Designing a minibinder for a bacterial FeS-binding protein

Target, the FeS-binding protein: MPMLRRVKLIYPAHLVDRPILYEMIKRFDIVTNIRAANITAEAGWLVVELSGESAQLEAALAWVMEQGVQVEWLTSPA

Starting binder: SEEEDYKKYLKKKIKREMKKTKDPEAKAVLKAALKILENKDPSEEDVEELKKLLKKFGKDGNPDTEVQAILFQVYDFLLYIIKKN

Folding the sequences together gives this model.
């Protein structure tokens, strides 16, 4: 059963010029939907919804963190 | 291919937002991104143009996060395409 996770990805400046999002999509069997972004020269963040099998989502987020991106798990807006 | 499918997905997303937005600057930026995405032989110049659009449109005081998200997706994808060539 596919799971849905909403996360905030926080990029340090040195990763803004790397194709982290598309590399993640290629490496893992997940679907992404970007909900919001704020990108500057020094840093950036994305709010993204990921869907897929739980193991794939966890592996994808672990890989993203290994690259140096900070992950904040988001819940349904209150 | 996966790349062509993702490209089609991004083009749809751009066109949908162009119809939705009431900001003429946002429309112009999205149109520029669409033109770059349709380029069959993208270059580092195209990547730099997208980066300039991101910085310009993402300045403090212009918080259209949906357009910024779309621009970033196109930029991210193009970075991948250029790097692999």

All structures and binding effects described here are predicted by computation, not measured in a laboratory.

1. Is the A26T, L79M, Y80F variant predicted to lose affinity relative to the starting binder? Yes, affinity is lost. On binder helix 4, Met79 still lies against target Asp17, Arg18 and Pro19, and Phe80 keeps tyrosine's contacts with target Pro19, Tyr22, Glu23 and Lys26. Position 26, on helix 2, has no steady contact either way. Binder Lys83 moves away from target Arg18 and Pro19, but these small changes do not clearly explain the loss. The starting binder remains the current lead.

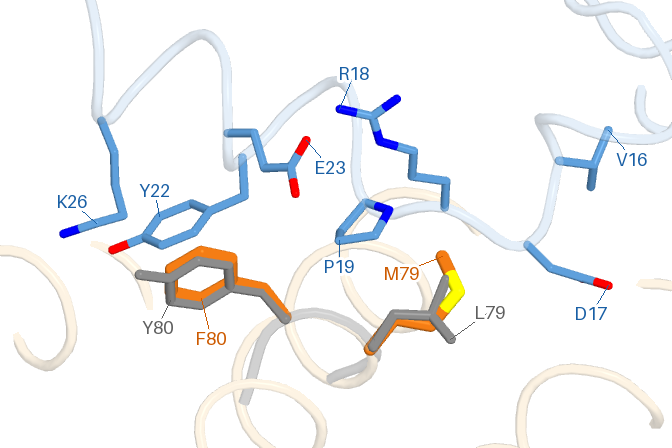
Y80F and L79M near target Asp17, Arg18, Pro19 and Tyr22, with old side chains in gray, new ones in orange and target residues in blue. These views use one predicted model apiece and draw its polar contacts as dashes; the text counts only contacts that most of the models share.

2. What is the predicted binding outcome of E2P, E3Q and Y6E, all on helix 1? A large reduction. Pro2 gives up the salt bridge to target Lys26, and Gln3 only grazes target Tyr22, against which Glu3 rests. Glu6 still reaches that tyrosine but loses the aromatic ring's contact with target Ile25. Giving up both a charge pair and hydrophobic cover probably loosens this helix's hold.

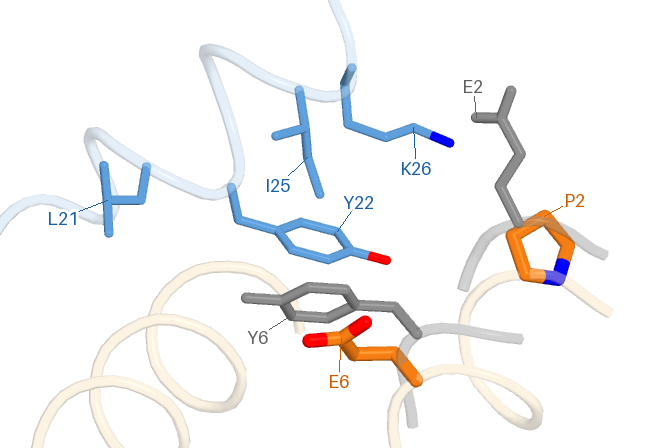
Y6E and E2P beside target Tyr22, Ile25 and Lys26.

3. If only predicted improvements are worth keeping, does K55Y, E66D, Y75H qualify? It doesn't; binding is flat. On helix 3, Tyr55 spreads over target Ile39, Thr40 and Ala41, where lysine only brushes Ala41. On helix 4, His75 loses tyrosine's hydrogen bond to target Asp17, while Asp66, like the glutamate it replaces, hardly meets target Arg35. A gain and a loss may be cancelling, and the current lead stays.

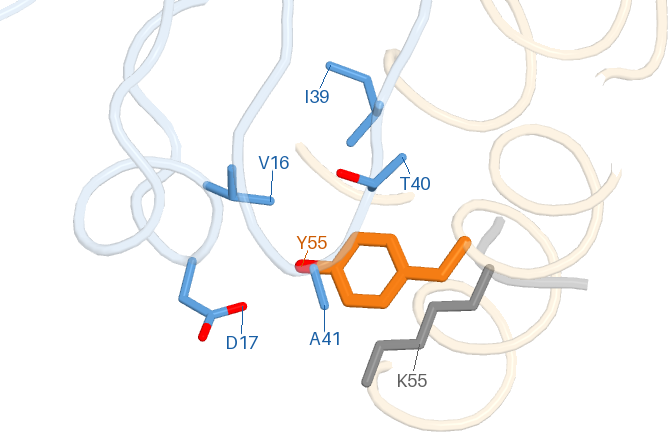
K55Y beside target Ile39, Thr40 and Ala41.

4. Does the E2F, E66K, F72R variant lose predicted affinity? Yes, a great deal. Phe72, on helix 4, sits among target Tyr11, Ile39 and Leu46. Arg72 keeps only Ile39 and turns to hydrogen-bond with the backbone of target Val16 and Arg18, while binder Asp76 loses its bonds to target Ile20 and Tyr22. Phe2 trades a salt bridge for packing, and Lys66 stays peripheral. Putting a charge at a hydrophobic site is the likeliest problem.

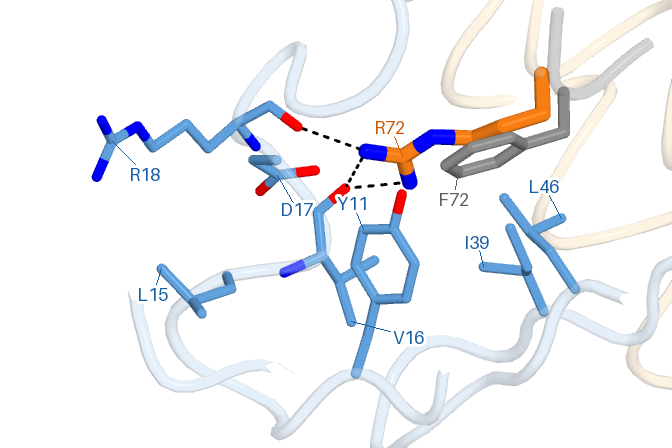
F72R among target Tyr11, Val16, Arg18, Ile39 and Leu46.

5. How is binding expected to change with L54I, D76K and F77V? It falls sharply, and no reliable bound arrangement emerges. In the current lead, Asp76 on helix 4 hydrogen-bonds to the backbone of target Ile20, Leu21 and Tyr22. A carboxylate suits the exposed NH groups at the start of a helix, and lysine cannot accept their bonds. Valine also removes the Phe77 ring from target Tyr22, which may add to the damage; Leu54, on helix 3, only skims target Ile39.

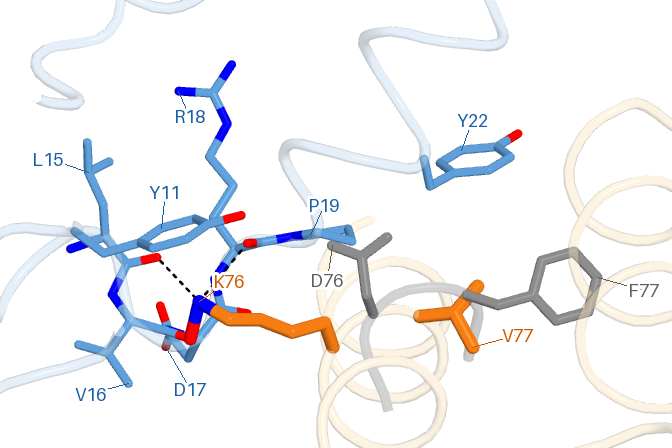
D76K and F77V near target Arg18, Pro19 and Tyr22.

6. Does K13R, A69G, D76V make the cut as a predicted improvement? It doesn't; binding goes far down and the binder shifts on the target. Val76 touches target Asp17 and Pro19 but has no side-chain oxygen to accept backbone hydrogen bonds. Gly69, on helix 4, loses alanine's snug fit against target Ile34 and Ala36. Arg13, on helix 1, gains hydrogen bonds to target Asn33 and Ile34, apparently too little to compensate.

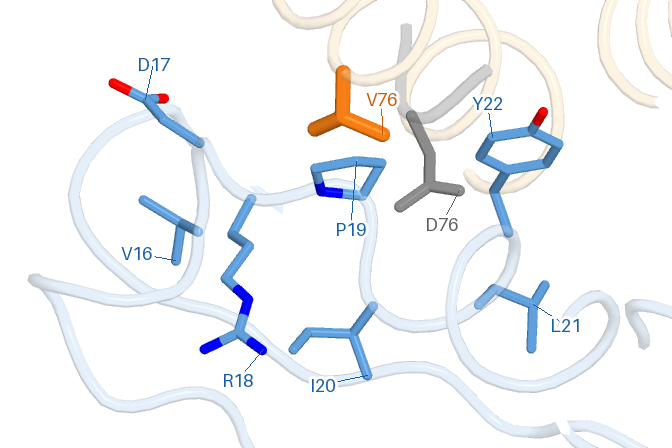
D76V beside target Asp17, Pro19, Ile20, Leu21 and Tyr22.

7. Is the E3D, K55Y, Y80F variant predicted to lose affinity? No, it gains affinity and becomes the current lead, with all three mutations carried forward. The shorter Asp3 goes beyond glutamate's simple packing, making a hydrogen bond to target Tyr22 and a salt bridge to target Lys26. Tyr55 again covers target Ile39, Thr40 and Ala41, and Phe80 retains tyrosine's neighbors. The new contacts at positions 3 and 55 plausibly help, though neither mutation is tested alone.

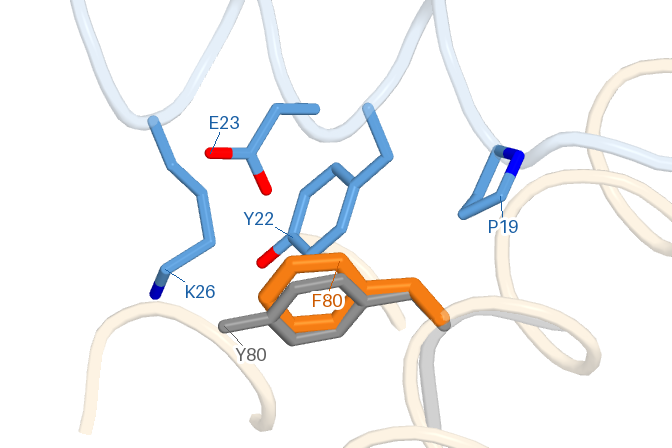
Y80F against target Pro19, Tyr22, Glu23 and Lys26.

8. What is the predicted outcome of Y6N, T65N and Q73M? A reduction in binding. On helix 4, Asn65 and Met73 keep their predecessors' contacts with target Ala36 and Ile34, respectively. The visible loss is on helix 1, where the small, polar Asn6 touches target Tyr22 but no longer Ile25. As with Glu6 earlier, this suggests that the aromatic ring's reach matters.

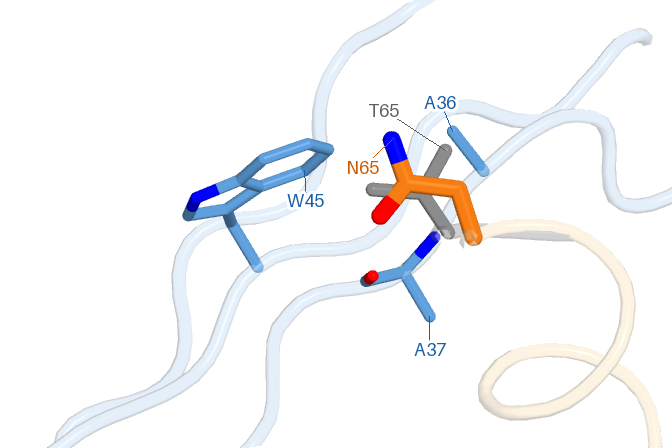
T65N near target Ala36, Ala37 and Trp45.

9. With room only for predicted gains, does T65V, D76Y, F80L qualify? It doesn't; binding drops steeply, and the model cannot place the binder with confidence. Tyrosine is probably too bulky to take over Asp76's bonds to the target backbone. Val65 removes a hydroxyl near target Ala36, and Leu80 removes a ring beside target Pro19 and Tyr22. Without a dependable structure, their shares in the loss are unknown.

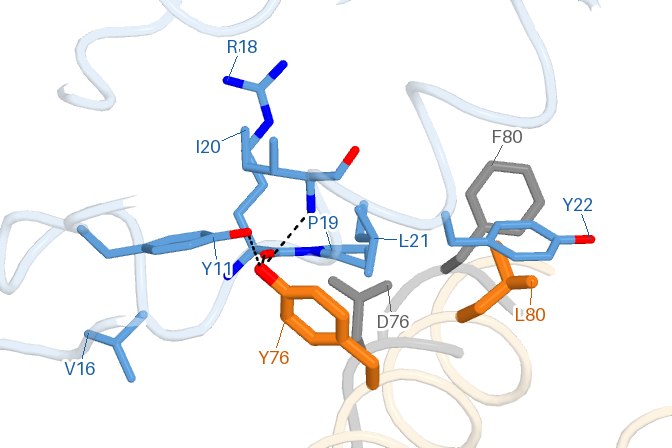
D76Y and F80L near target Pro19, Ile20, Leu21 and Tyr22.

10. Does the A69L, Q73R, F77K variant lose affinity in the prediction? Yes, heavily, and its placement on the target is uncertain. In the current lead, these helix 4 positions meet largely nonpolar surfaces: Ala69 lies against target Ile34 and Ala36, Gln73 against Ile34, and Phe77 against Tyr22. Leucine may crowd a tight spot, while arginine and lysine bring positive charges that may be costly to bury.

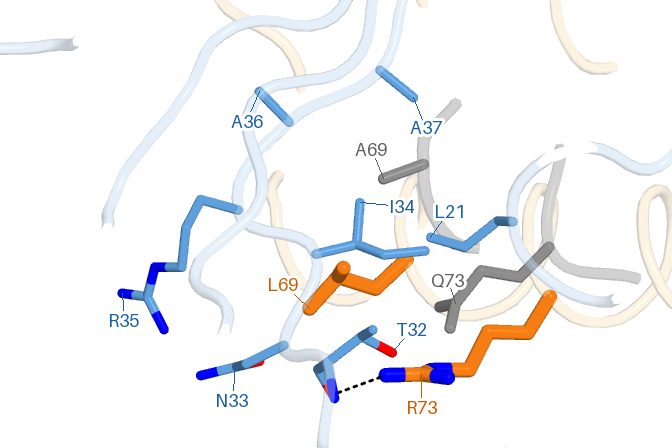
A69L and Q73R near target Asn33, Ile34 and Ala36.

11. What do L54M, D76N and L79I do to predicted binding? They reduce it. Asn76 keeps the backbone hydrogen bonds to target Ile20 and Leu21 but loses the one to Tyr22, consistent with an amide having one accepting oxygen where a carboxylate has two. Ile79 loses contact with target Arg18, and Met54 rests on target Ile39 as leucine does. The decline is milder than in the earlier designs that replace Asp76, perhaps because asparagine partly mimics it.

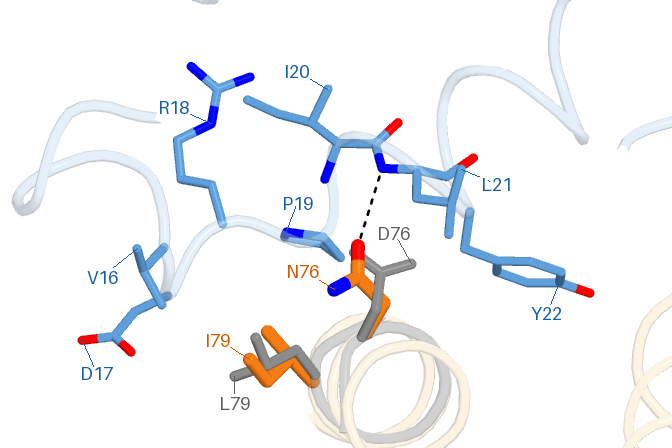
D76N and L79I beside target Arg18, Pro19, Ile20, Leu21 and Tyr22.

12. Does E2M, G61P, K84N earn a place on predicted binding? It does; binding goes up, and the design becomes the current lead with all three mutations. Met2 exchanges the salt bridge with target Lys26 for packing, and the backbones of Met2 and Asp3 hydrogen-bond to target Tyr22. Binder Gly58 gains a backbone bond to target Asn38, and binder Thr65 meets target Ala37. Neither Pro61, in a loop, nor Asn84, on helix 4, steadily touches the target. Proline may help by stiffening the loop, but the credit cannot be divided.

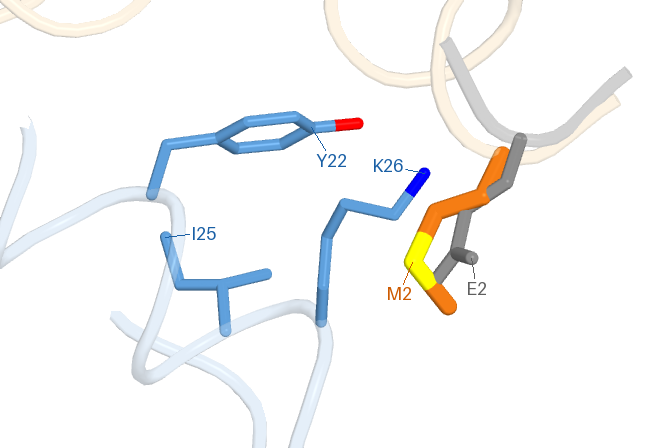
E2M beside target Tyr22, Ile25 and Lys26.

13. Is the P63G, L79I, K83E variant expected to lose affinity? No, affinity is about preserved, and the current lead stays. Gly63 gives up a faint loop contact with target Asn38, and Ile79 again loses target Arg18. Near the end of helix 4, Glu83 drops lysine's hydrogen bond to the backbone of target Asp17, while binder Tyr75 gains packing against that aspartate. These edge positions seem fairly tolerant.

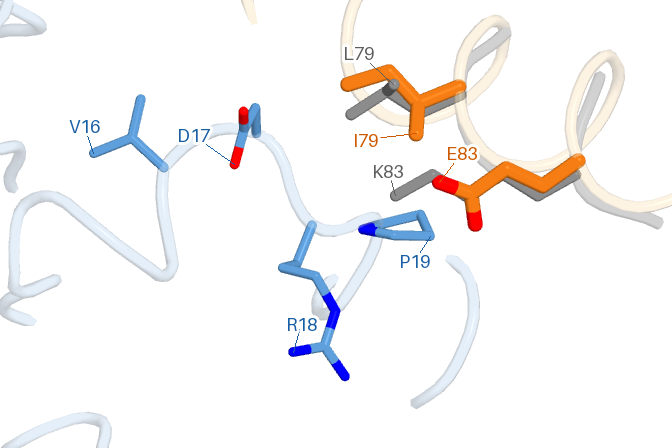
L79I and K83E near target Asp17, Arg18 and Pro19.

14. What is the modelled binding outcome of M2Y, T65F and Q68W? A large reduction. In the current lead, Thr65 makes a backbone-to-backbone hydrogen bond with target Ala37, and Gln68, also on helix 4, bonds to target Asn38 and the Ile39 backbone. Phe65 and Trp68 pack against the target's strands but make none of these bonds. With Tyr2, the helix 1 backbone bonds to target Tyr22 also disappear. Aromatic bulk seems a poor substitute for this polar fit.

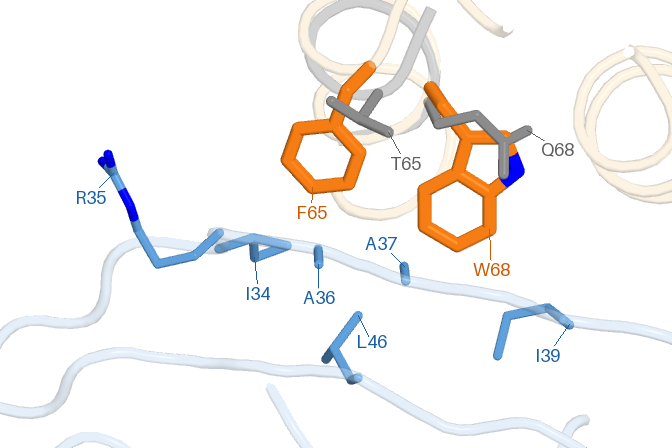
T65F and Q68W near target Ile34, Ala36, Ala37 and Ile39, with the old binder superimposed on the new pose.

15. If a design must improve predicted binding, does Y55N, G58H, Q73W qualify? It doesn't; binding goes down. His58, on helix 3, hydrogen-bonds to target Asn38 and touches Thr40, and Trp73 spreads over target Thr32, Asn33 and Ile34. However, Asn55 only brushes the patch that tyrosine covers, and binder Leu54 also leaves target Ile39. Uncovering that hydrophobic residue may outweigh the added contacts.

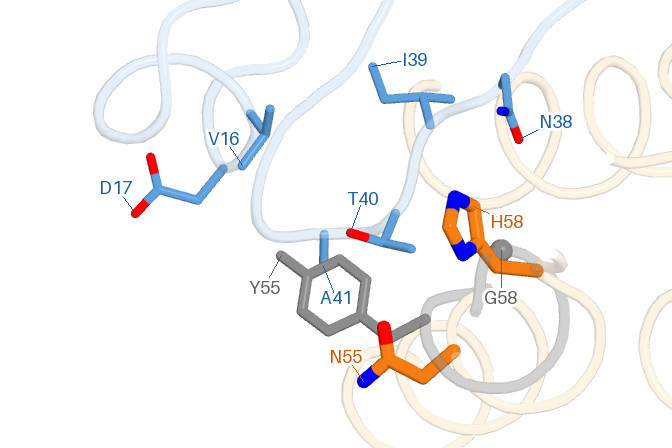
Y55N and G58H near target Asn38, Ile39, Thr40 and Ala41.

16. Does the Y6R, Y9A, Y55K variant lose predicted affinity? Yes, affinity is lost. Arg6 keeps target Tyr22 but not Ile25, and Lys55 keeps target Ile39 but not Thr40 or Ala41. Ala9, on helix 1, gives up only glancing contacts with target Thr32 and Asn33. Binder Thr65 also loses its hold on target Ala37. Flexible, charged side chains appear to cover these patches less well than tyrosine rings.

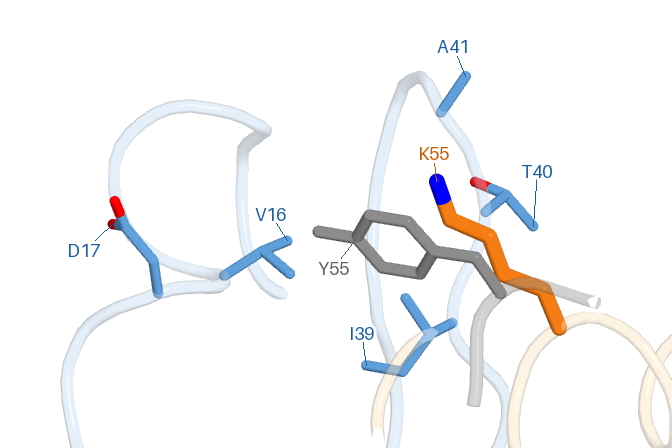
Y55K beside target Ile39, Thr40 and Ala41.

17. How does predicted binding respond to D3I, F72L and Q73E? It weakens. Ile3 loses aspartate's hydrogen bonds to target Tyr22 and its salt bridge to target Lys26. Leu72 keeps target Ile39 and Leu46 and reaches Leu21, but leaves Tyr11. Glu73 still lies on target Ile34, now placing a charge against it. Any of these could contribute, though position 3 shows the clearest loss of contacts.

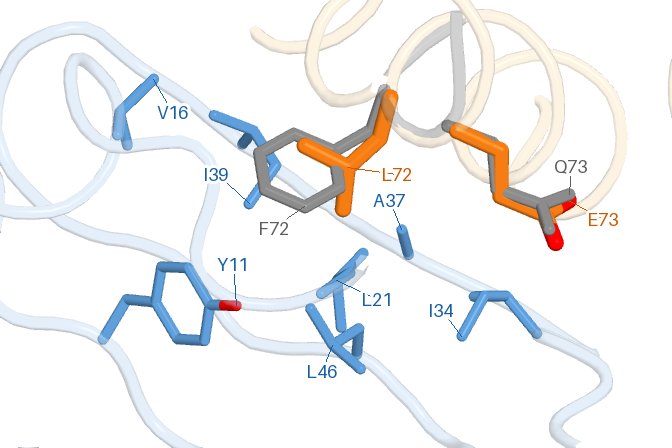
F72L and Q73E near target Tyr11, Leu21, Ile34, Ile39 and Leu46.

18. Does Y55H, F72L, F80I pass as a predicted improvement? It doesn't; binding goes far down. His55 keeps tyrosine's packing and adds a hydrogen bond to target Asp17, Ile80 keeps phenylalanine's neighbors, and Leu72 again misses target Tyr11. Elsewhere, binder Asp76 loses its bond to target Ile20, and the backbones of binder Met2 and Asp3 let go of target Tyr22. Smaller side chains may seat the helices less well, but the contacts only partly explain so large a drop.

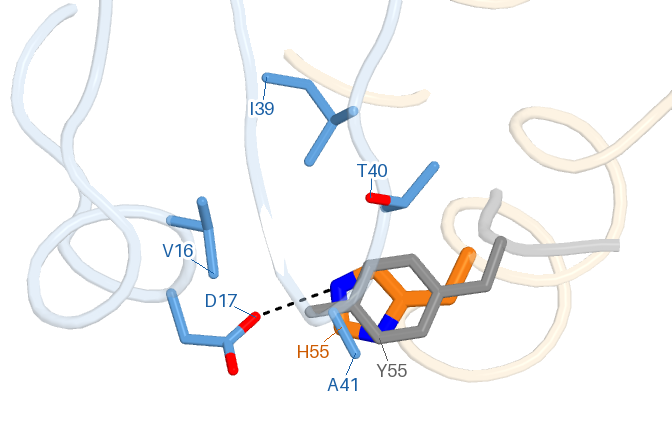
Y55H near target Asp17, Ile39, Thr40 and Ala41.

19. Is the D76E, F80I, K83R variant predicted to lose affinity? Yes, by a wide margin. Glu76 keeps the negative charge yet makes none of aspartate's backbone hydrogen bonds, suggesting that length matters too. Ile80 now touches only target Tyr22, and Arg83 loses the bond to target Asp17. Helix 1 also loses its backbone bonds to target Tyr22 and its salt bridge to target Lys26.

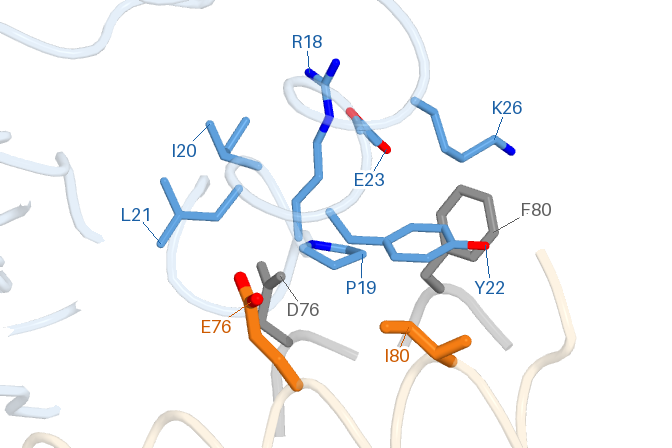
D76E and F80I beside target Pro19, Ile20, Leu21 and Tyr22.

The best design overall is design 12, which carries E2M, E3D, K55Y, G61P, Y80F and K84N. It is predicted to bind far better than the starting binder, with a confidently modelled interface.

Its sequence: SMDEDYKKYLKKKIKREMKKTKDPEAKAVLKAALKILENKDPSEEDVEELKKLLYKFGKDPNPDTEVQAILFQVYDFLLFIIKNN

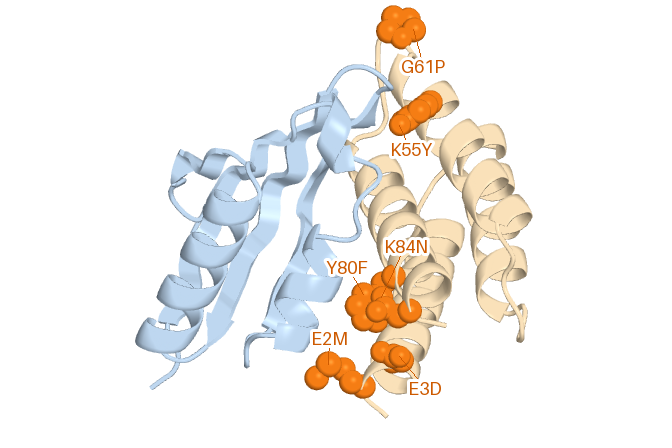
The whole final complex, with the target in pale blue, the binder in pale orange and side chains that differ from the start as orange spheres.

What does this target want from a binder? Because mutations are tested in groups, each preference is an inference, but the predictions most consistently favor Asp76 on helix 4, bonded to the backbone of target Ile20, Leu21 and Tyr22. Every design that replaces it fares worse, even with asparagine or glutamate. Around it they favor aromatic rings: Phe72 among target Tyr11, Ile39 and Leu46, Phe77 on target Tyr22, and phenylalanine or tyrosine at position 80 beside target Pro19. Along the target's strands, they favor a small Ala69, a compact Thr65 and a hydrogen-bonding Gln68.

On the flanking helices, the predictions favor Asp3 paired with target Tyr22 and Lys26, with Met2 alongside, Tyr6 reaching target Ile25, and Tyr55 covering target Ile39, Thr40 and Ala41. Binder positions 63, 79 and 83 appear more forgiving. The changes to avoid are charges on the hydrophobic patches, bulky side chains at binder positions 65, 68 and 69, and extra contacts gained at the expense of hydrogen bonds to the target's backbone.